# Changing a nanobody against an HNH nuclease domain-containing protein

The target is an HNH nuclease domain-containing protein: MKPIDRFNSKVKPKGSCLEWQASRFSSGYGQFFADGKNHRAHRWLYEHVNGKLSDGLVVRHTCDNPACVNIEHLEVGTQQDNINDKVLRGRQLRGENHGRALLTREDVERIRESNETHRELAKRFSVSEGCINNIKLRRTWK

The starting nanobody, numbered sequentially along its chain: EVQLVESGGGLVQAGGSLRLSCVASGITLSNRAMAWYRQPPGNERDWVATIQVEILLYADSVKGRFTVSRDNAKNTLYLQMNSLEPEDTATYYCWDYSNEIWGQGTLVTVSS

A model of the two together, with the target as the first chain:
Amino acid sequence: MKPIDRFNSKVKPKGSCLEWQASRFSSGYGQFFADGKNHRAHRWLYEHVNGKLSDGLVVRHTCDNPACVNIEHLEVGTQQDNINDKVLRGRQLRGENHGRALLTREDVERIRESNETHRELAKRFSVSEGCINNIKLRRTWK
Amino acid sequence: EVQLVESGGGLVQAGGSLRLSCVASGITLSNRAMAWYRQPPGNERDWVATIQVEILLYADSVKGRFTVSRDNAKNTLYLQMNSLEPEDTATYYCWDYSNEIWGQGTLVTVSS
Repeated sequence: MKPIDRFNSKVKPKGSCLEWQASRFSSGYGQFFADGKNHRAHRWLYEHVNGKLSDGLVVRHTCDNPACVNIEHLEVGTQQDNINDKVLRGRQLRGENHGRALLTREDVERIRESNETHRELAKRFSVSEGCINNIKLRRTWK
Repeated sequence: EVQLVESGGGLVQAGGSLRLSCVASGITLSNRAMAWYRQPPGNERDWVATIQVEILLYADSVKGRFTVSRDNAKNTLYLQMNSLEPEDTATYYCWDYSNEIWGQGTLVTVSS
């Protein structure tokens, strides 16, 4: 059986995602064995379609589902971009006990461009009014 | 604006064949994850088939009878339905996973 056929047998639709149904790494990424080693399923598929990526590049999800293998939900980045995204989104902090929402750079730009009050922005982005104030004053997020 | 327009539905006798088309505008279909769903009268939409690049997935009820494909030059998704059964009677929809957009639907009626 060709690796792509084995791969396909382990995928099912879930909403807008195509979700991996077999074993996963502790990170939540799908685990696919091929060519004598375990691969991250989404990276294996991306490289199967688009060609091999250099070692310094990673394949990131644009959706909230680390087990997704929908190519339209995947993008290439550097390891530093992936680390920064984890810190900003809190995804690797799974079940954050403080319950705090983490902002992205996109959210910060939206906040800075908005005409809404600090109170309205704090509510919409689930942060304190002080957080909004610091963003608008560029005390955070330069 | 992204739009999906299904066509090709109609009345067909059991055992017959029918090909549905889904023409896309506002997006390019090549390499995108697309699907066919169907909604039998009075029921929920059921997944039928999915295409993503080389990946072709089928519901168990249609495997071996239905084939999903696309023509990139015409920006059109197809569903070839063979050996149709009365249970295949439904409104058929195409679906774009990335934009989460449905088409308008095309009715297929399979008579016994």

Every structure and outcome here is a model's prediction, and no binding was measured.

## Across the three CDR loops

Round 1 makes two changes to the binder, Ala33→Thr in CDR1 and Tyr97→Thr in CDR3. The starting design has no reliable placement on the target, so neither old residue has known contacts. The variant outperforms it in silico and becomes the reference, the design to beat. Thr33 hydrogen-bonds to the target's Asn70, packs against Asn70 and Glu72, and makes a backbone hydrogen bond with Glu72. Thr97 only grazes the target's Ser16, Asn70 and Glu72. A small polar side chain plausibly suits this polar loop, but neither change can be credited alone.

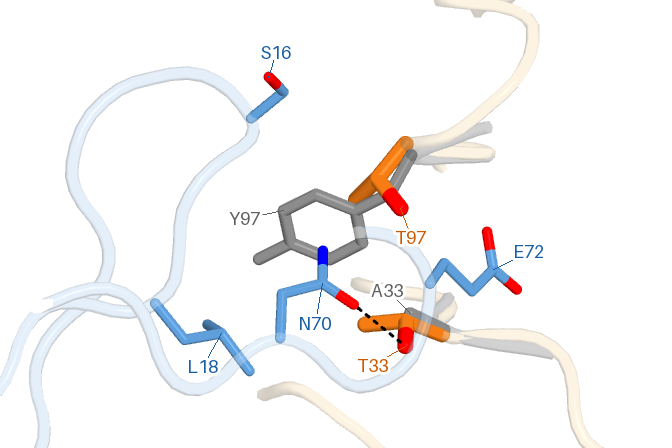
Ala33→Thr and Tyr97→Thr near the target's Ser16, Leu18, Asn70 and Glu72, with the old binder overlaid on the new pose, old side chains gray, new ones orange and target residues blue. Throughout, dashed lines are the polar contacts of just the one model drawn; some don't hold up in repeat predictions, and the text doesn't count them.

Round 2 tries Arg32→Tyr in CDR1, where the arginine forms a salt bridge with the target's Glu72. By the score, the result is inferior. The model can no longer place the binder with confidence, perhaps because tyrosine has no positive charge to offer the glutamate.

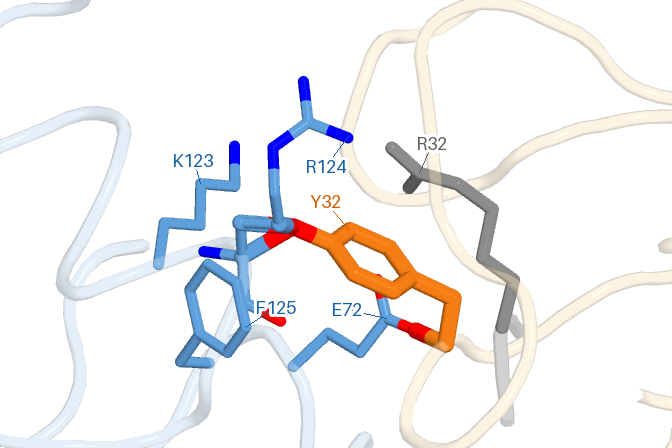
Arg32→Tyr with the target's Glu72, Lys123, Arg124 and Phe125.

Round 3 combines Ile55→Pro in CDR2 with Ser98→Asn in CDR3. Ile55 rests against the target's helical residues Ile4 and Leu45, while Ser98 hydrogen-bonds to its Glu72. The pair underperforms in silico, and the pose becomes uncertain. Proline may distort the loop, or asparagine may fit poorly; this round cannot separate the two.

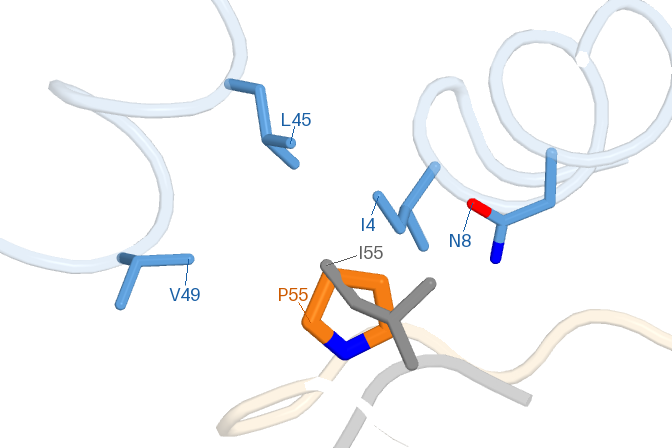
Ile55→Pro near the target's Ile4, Asn8, Leu45 and Val49.

In round 4, Arg32→Lys replaces the salt-bridge partner of the target's Glu72. The score is essentially unchanged, and the reference keeps arginine. Lysine packs against Glu72 and preserves the bridge, suggesting that either long, positive side chain will serve.

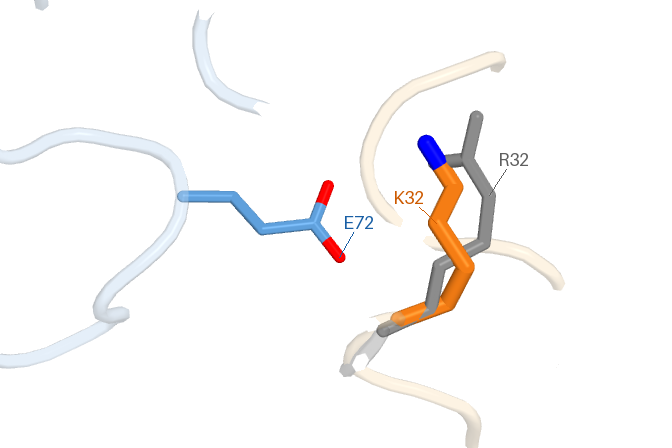
Arg32→Lys beside the target's Glu72, with the old binder overlaid on the new pose.

Round 5 brings Thr97→Phe, at a position only lightly touching the target's Ser16, Asn70 and Glu72. This design is far superior by the score and takes over as the reference. The ring lies against the target's Pro13, Ser16 and Leu18, and the whole binder shifts. Its Glu100 gains a hydrogen bond to Ser16, and its Asp96 moves clear of the like-charged Glu72. Meanwhile the binder's Gln52 and Leu57 stop packing against Asn70 and Leu18, respectively. The gain may owe as much to the new pose as to the ring's own nonpolar contacts.

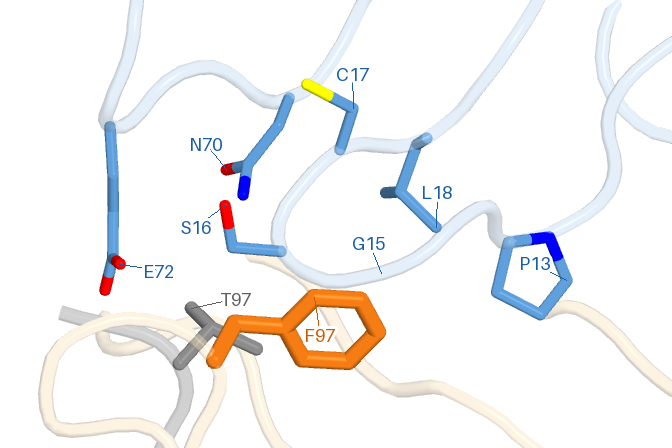
Thr97→Phe among the target's Pro13, Gly15, Ser16, Cys17, Leu18, Asn70 and Glu72.

## Position 57 in CDR2 and position 32 in CDR1

Round 6 tests Leu57→Ile, where the leucine packs against the target's Asn8 and Val11. The variant outperforms the reference in silico and replaces it. Isoleucine keeps only the Asn8 contact, while the binder's Phe97 now also reaches the target's Cys17. The binder may sit a little differently, but the local contacts do not explain the gain.

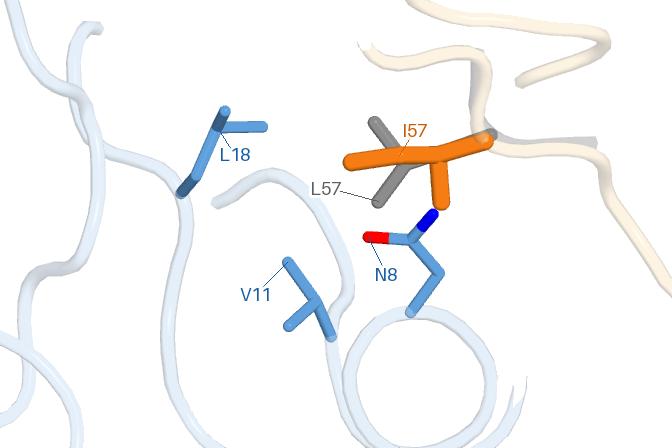
Leu57→Ile near the target's Asn8, Val11 and Leu18.

Round 7 revisits Arg32→Lys, now that the arginine merely brushes the target's Glu72. The two designs come out about level, so arginine stays. Lysine does form a salt bridge with Glu72, but exposed ion pairs often yield little because water competes for both charges.

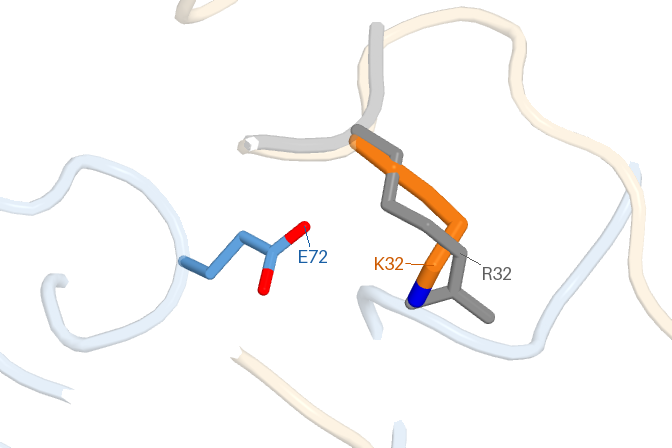
Arg32→Lys and the target's Glu72, with the old binder superimposed on the new pose.

Round 8 makes the change Ile57→Phe at the contact with the target's Asn8. In silico it performs much like the reference, which retains isoleucine. The ring spans the target's Asn8, Val11 and Leu18. There seems to be room for a larger hydrophobic group, although touching more residues brings no advantage.

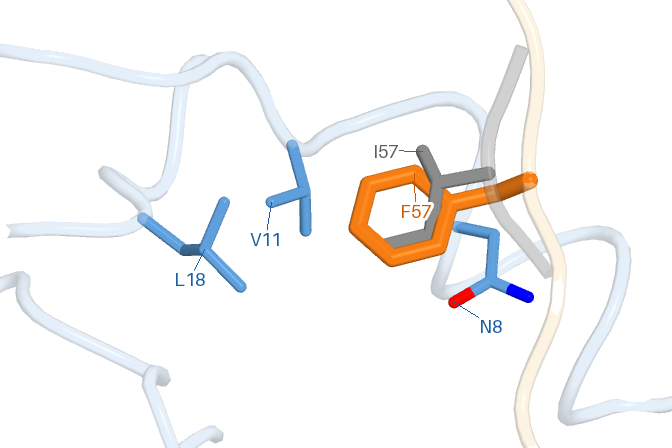
Ile57→Phe against the target's Asn8, Val11 and Leu18.

## CDR2 facing the target's Leu18 and Asn8

Round 9 pairs Thr50→Arg with Leu56→Met. Thr50 packs against the target's Leu18, and Leu56 makes a backbone hydrogen bond with its Asn8. The variant underperforms badly in silico, with no dependable pose. A long, charged arginine could be hard to accommodate beside Leu18, though the methionine may also contribute.

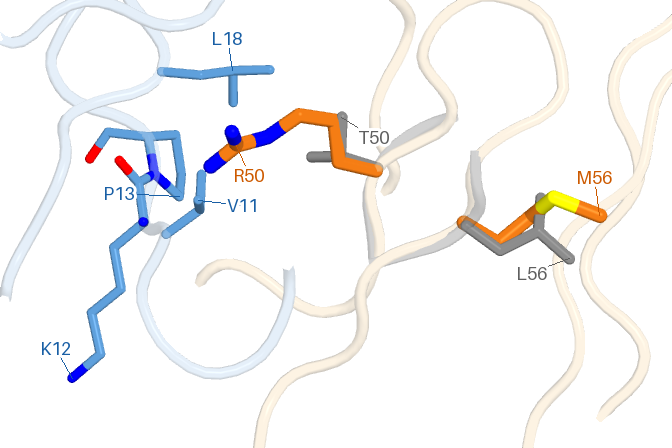
Thr50→Arg and Leu56→Met near the target's Val11, Lys12, Pro13 and Leu18, with the variant overlaid on the earlier pose.

Round 10 alters that Leu18 contact alone, with Thr50→Pro. Proline proves inferior by the score. It nevertheless packs against the target's Pro13 and Leu18, and the binder's Trp47 and Ile57 gain contacts with Lys12 and Val11, respectively. The cost may lie within the nanobody, since proline restricts the backbone and removes a hydrogen-bond donor.

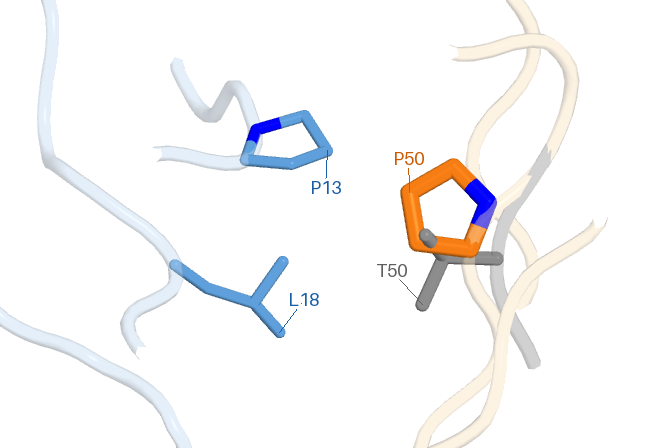
Thr50→Pro by the target's Pro13 and Leu18, with the old binder overlaid on the new pose.

In round 11, Thr50→Ser removes a methyl group from the side chain resting on the target's Leu18. The design underperforms in silico by a wide margin. Serine scarcely reaches Leu18, and a new contact between the binder's Ile57 and the target's Val11 does not compensate. Threonine's methyl probably supplies useful nonpolar packing.

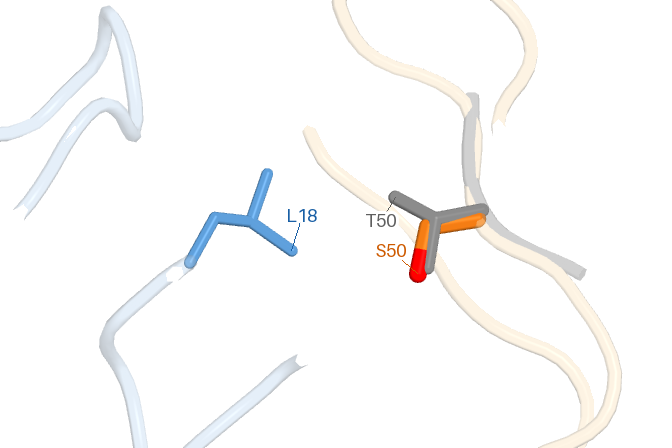
Thr50→Ser next to the target's Leu18.

Round 12 tries Ile57→Thr, again where the binder meets the target's Asn8. By the score it is far inferior. Threonine still packs against Asn8, so the contacts alone give no explanation. It shares isoleucine's branching but is smaller and polar, which suggests that hydrophobic bulk matters here.

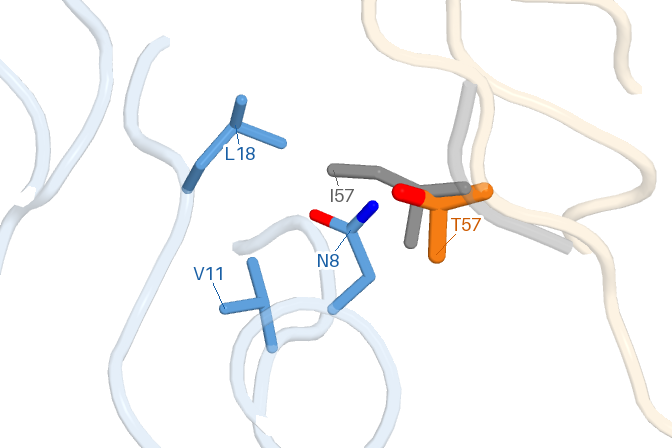
Ile57→Thr with the target's Asn8, Val11 and Leu18.

## CDR3 and CDR1 beside the target's loops

Round 13 makes the change Phe97→Gly, removing the ring that lies on the target's Pro13, Ser16, Cys17 and Leu18. The score hardly moves, and phenylalanine is kept. Glycine only skims Ser16, and the binder repositions. Its Thr33 and Gln52 gain hydrogen bonds to the target's Glu72 and Asn70, respectively, and its Glu54 packs against Ile4. Thr33 loses its packing with Asn70 and Glu72, as does Thr50 with Leu18. The ring thus appears dispensable when another pose can compensate.

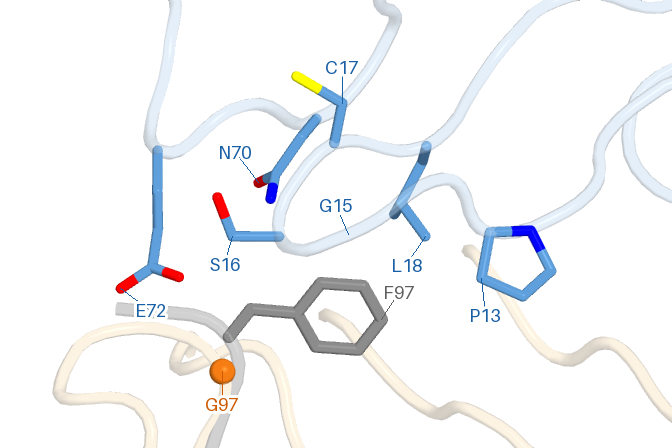
Phe97→Gly amid the target's Pro13, Gly15, Ser16, Cys17, Leu18, Asn70 and Glu72.

Round 14 tests Ser98→Ala, where the serine now makes only glancing contact with the target's Glu72. Alanine is superior by the score, and this variant becomes the reference. Its contact with Glu72 is just as light, while the binder's Ile57 picks up the target's Val11. Shedding a hydroxyl that no longer bonds to the target may help, but the contacts leave the reason open.

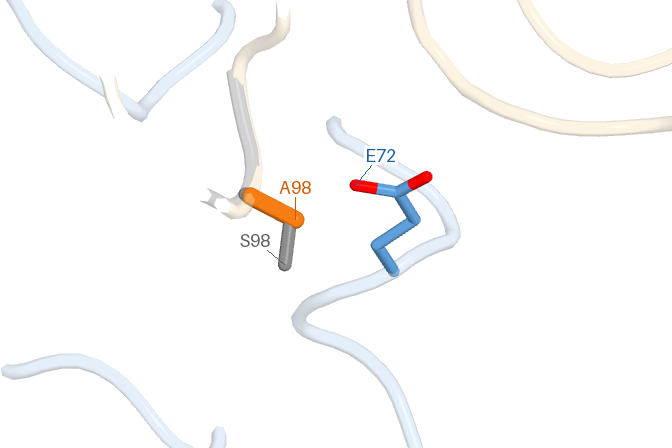
Ser98→Ala near the target's Glu72.

Round 15 applies Arg32→Ile to the arginine lightly touching the target's Glu72. The variant heavily underperforms in silico, and its placement becomes unreliable. Since lysine is tolerated and tyrosine is not, a positive charge near Glu72 probably matters even without close contact.

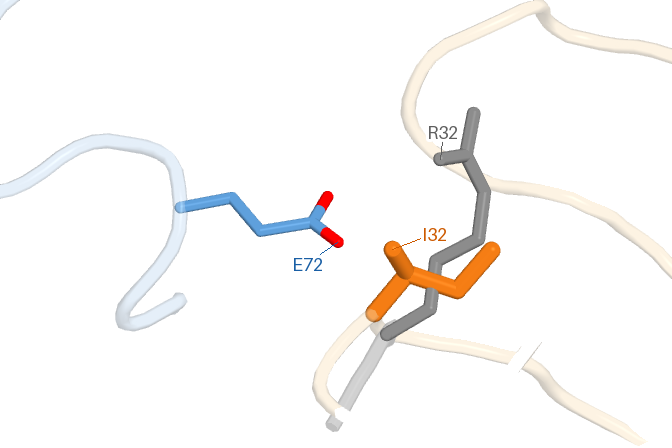
Arg32→Ile and the target's Glu72, with the variant superimposed on the earlier pose.

Round 16 makes the change Thr33→Ile, at a residue that packs against the target's Asn70 and Glu72, hydrogen-bonds to the first and makes a backbone hydrogen bond with the second. The result is far inferior by the score. No trustworthy pose emerges, likely because isoleucine adds bulk and lacks the hydroxyl that can pair with Asn70.

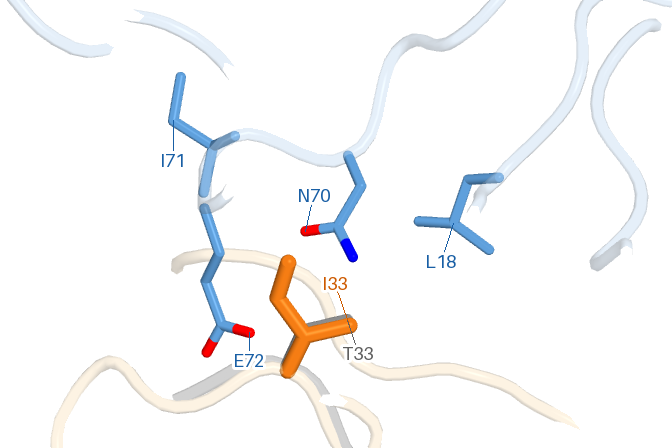
Thr33→Ile near the target's Leu18, Asn70, Ile71 and Glu72, with the variant overlaid on the earlier pose.

## What the target asks of a binder

The best design is the round 14 reference, carrying Ala33→Thr, Leu57→Ile, Tyr97→Phe and Ser98→Ala. It far outperforms the start in silico, with a confidently predicted interface.

Its sequence is: EVQLVESGGGLVQAGGSLRLSCVASGITLSNRTMAWYRQPPGNERDWVATIQVEILIYADSVKGRFTVSRDNAKNTLYLQMNSLEPEDTATYYCWDFANEIWGQGTLVTVSS

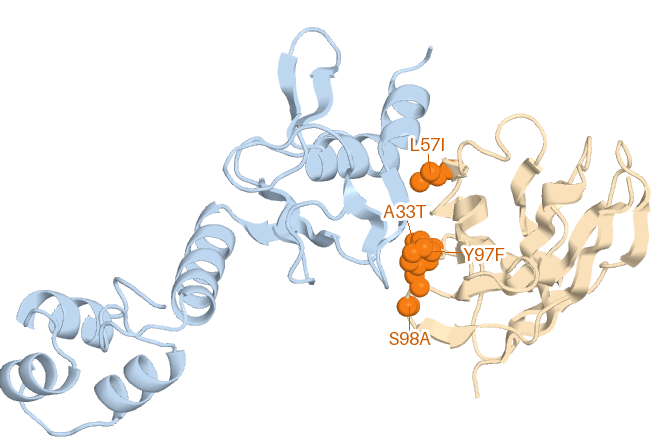
The whole final complex, with the target pale blue, the binder pale orange and side chains that differ from the start as orange spheres.

At the target's Val69–Glu72 loop, the predictions favor polar partners: a small hydrogen-bonding threonine at binder position 33, arginine or lysine at 32, and alanine over serine at 98. The binder's Gln52, never varied, hydrogen-bonds to the backbone of Val69 and Ile71.

On the target's surface around Val11, Pro13 and Leu18, they favor nonpolar packing from threonine at binder position 50 and isoleucine or phenylalanine at 57. Phenylalanine suits position 97, although glycine does about as well in a shifted pose. The binder's Trp47, Val53 and Ile55 also rest on the target's Pro13, Val49 and Ile4, respectively, while its Leu56 makes a backbone hydrogen bond with Asn8 and its Glu100 hydrogen-bonds to Ser16.

The predictions argue against tyrosine or isoleucine at binder position 32, isoleucine at 33, serine or proline at 50, and threonine at 57. Pro55 with Asn98 and Arg50 with Met56 are disfavored as pairs. Extra contacts alone do not reliably improve predicted binding.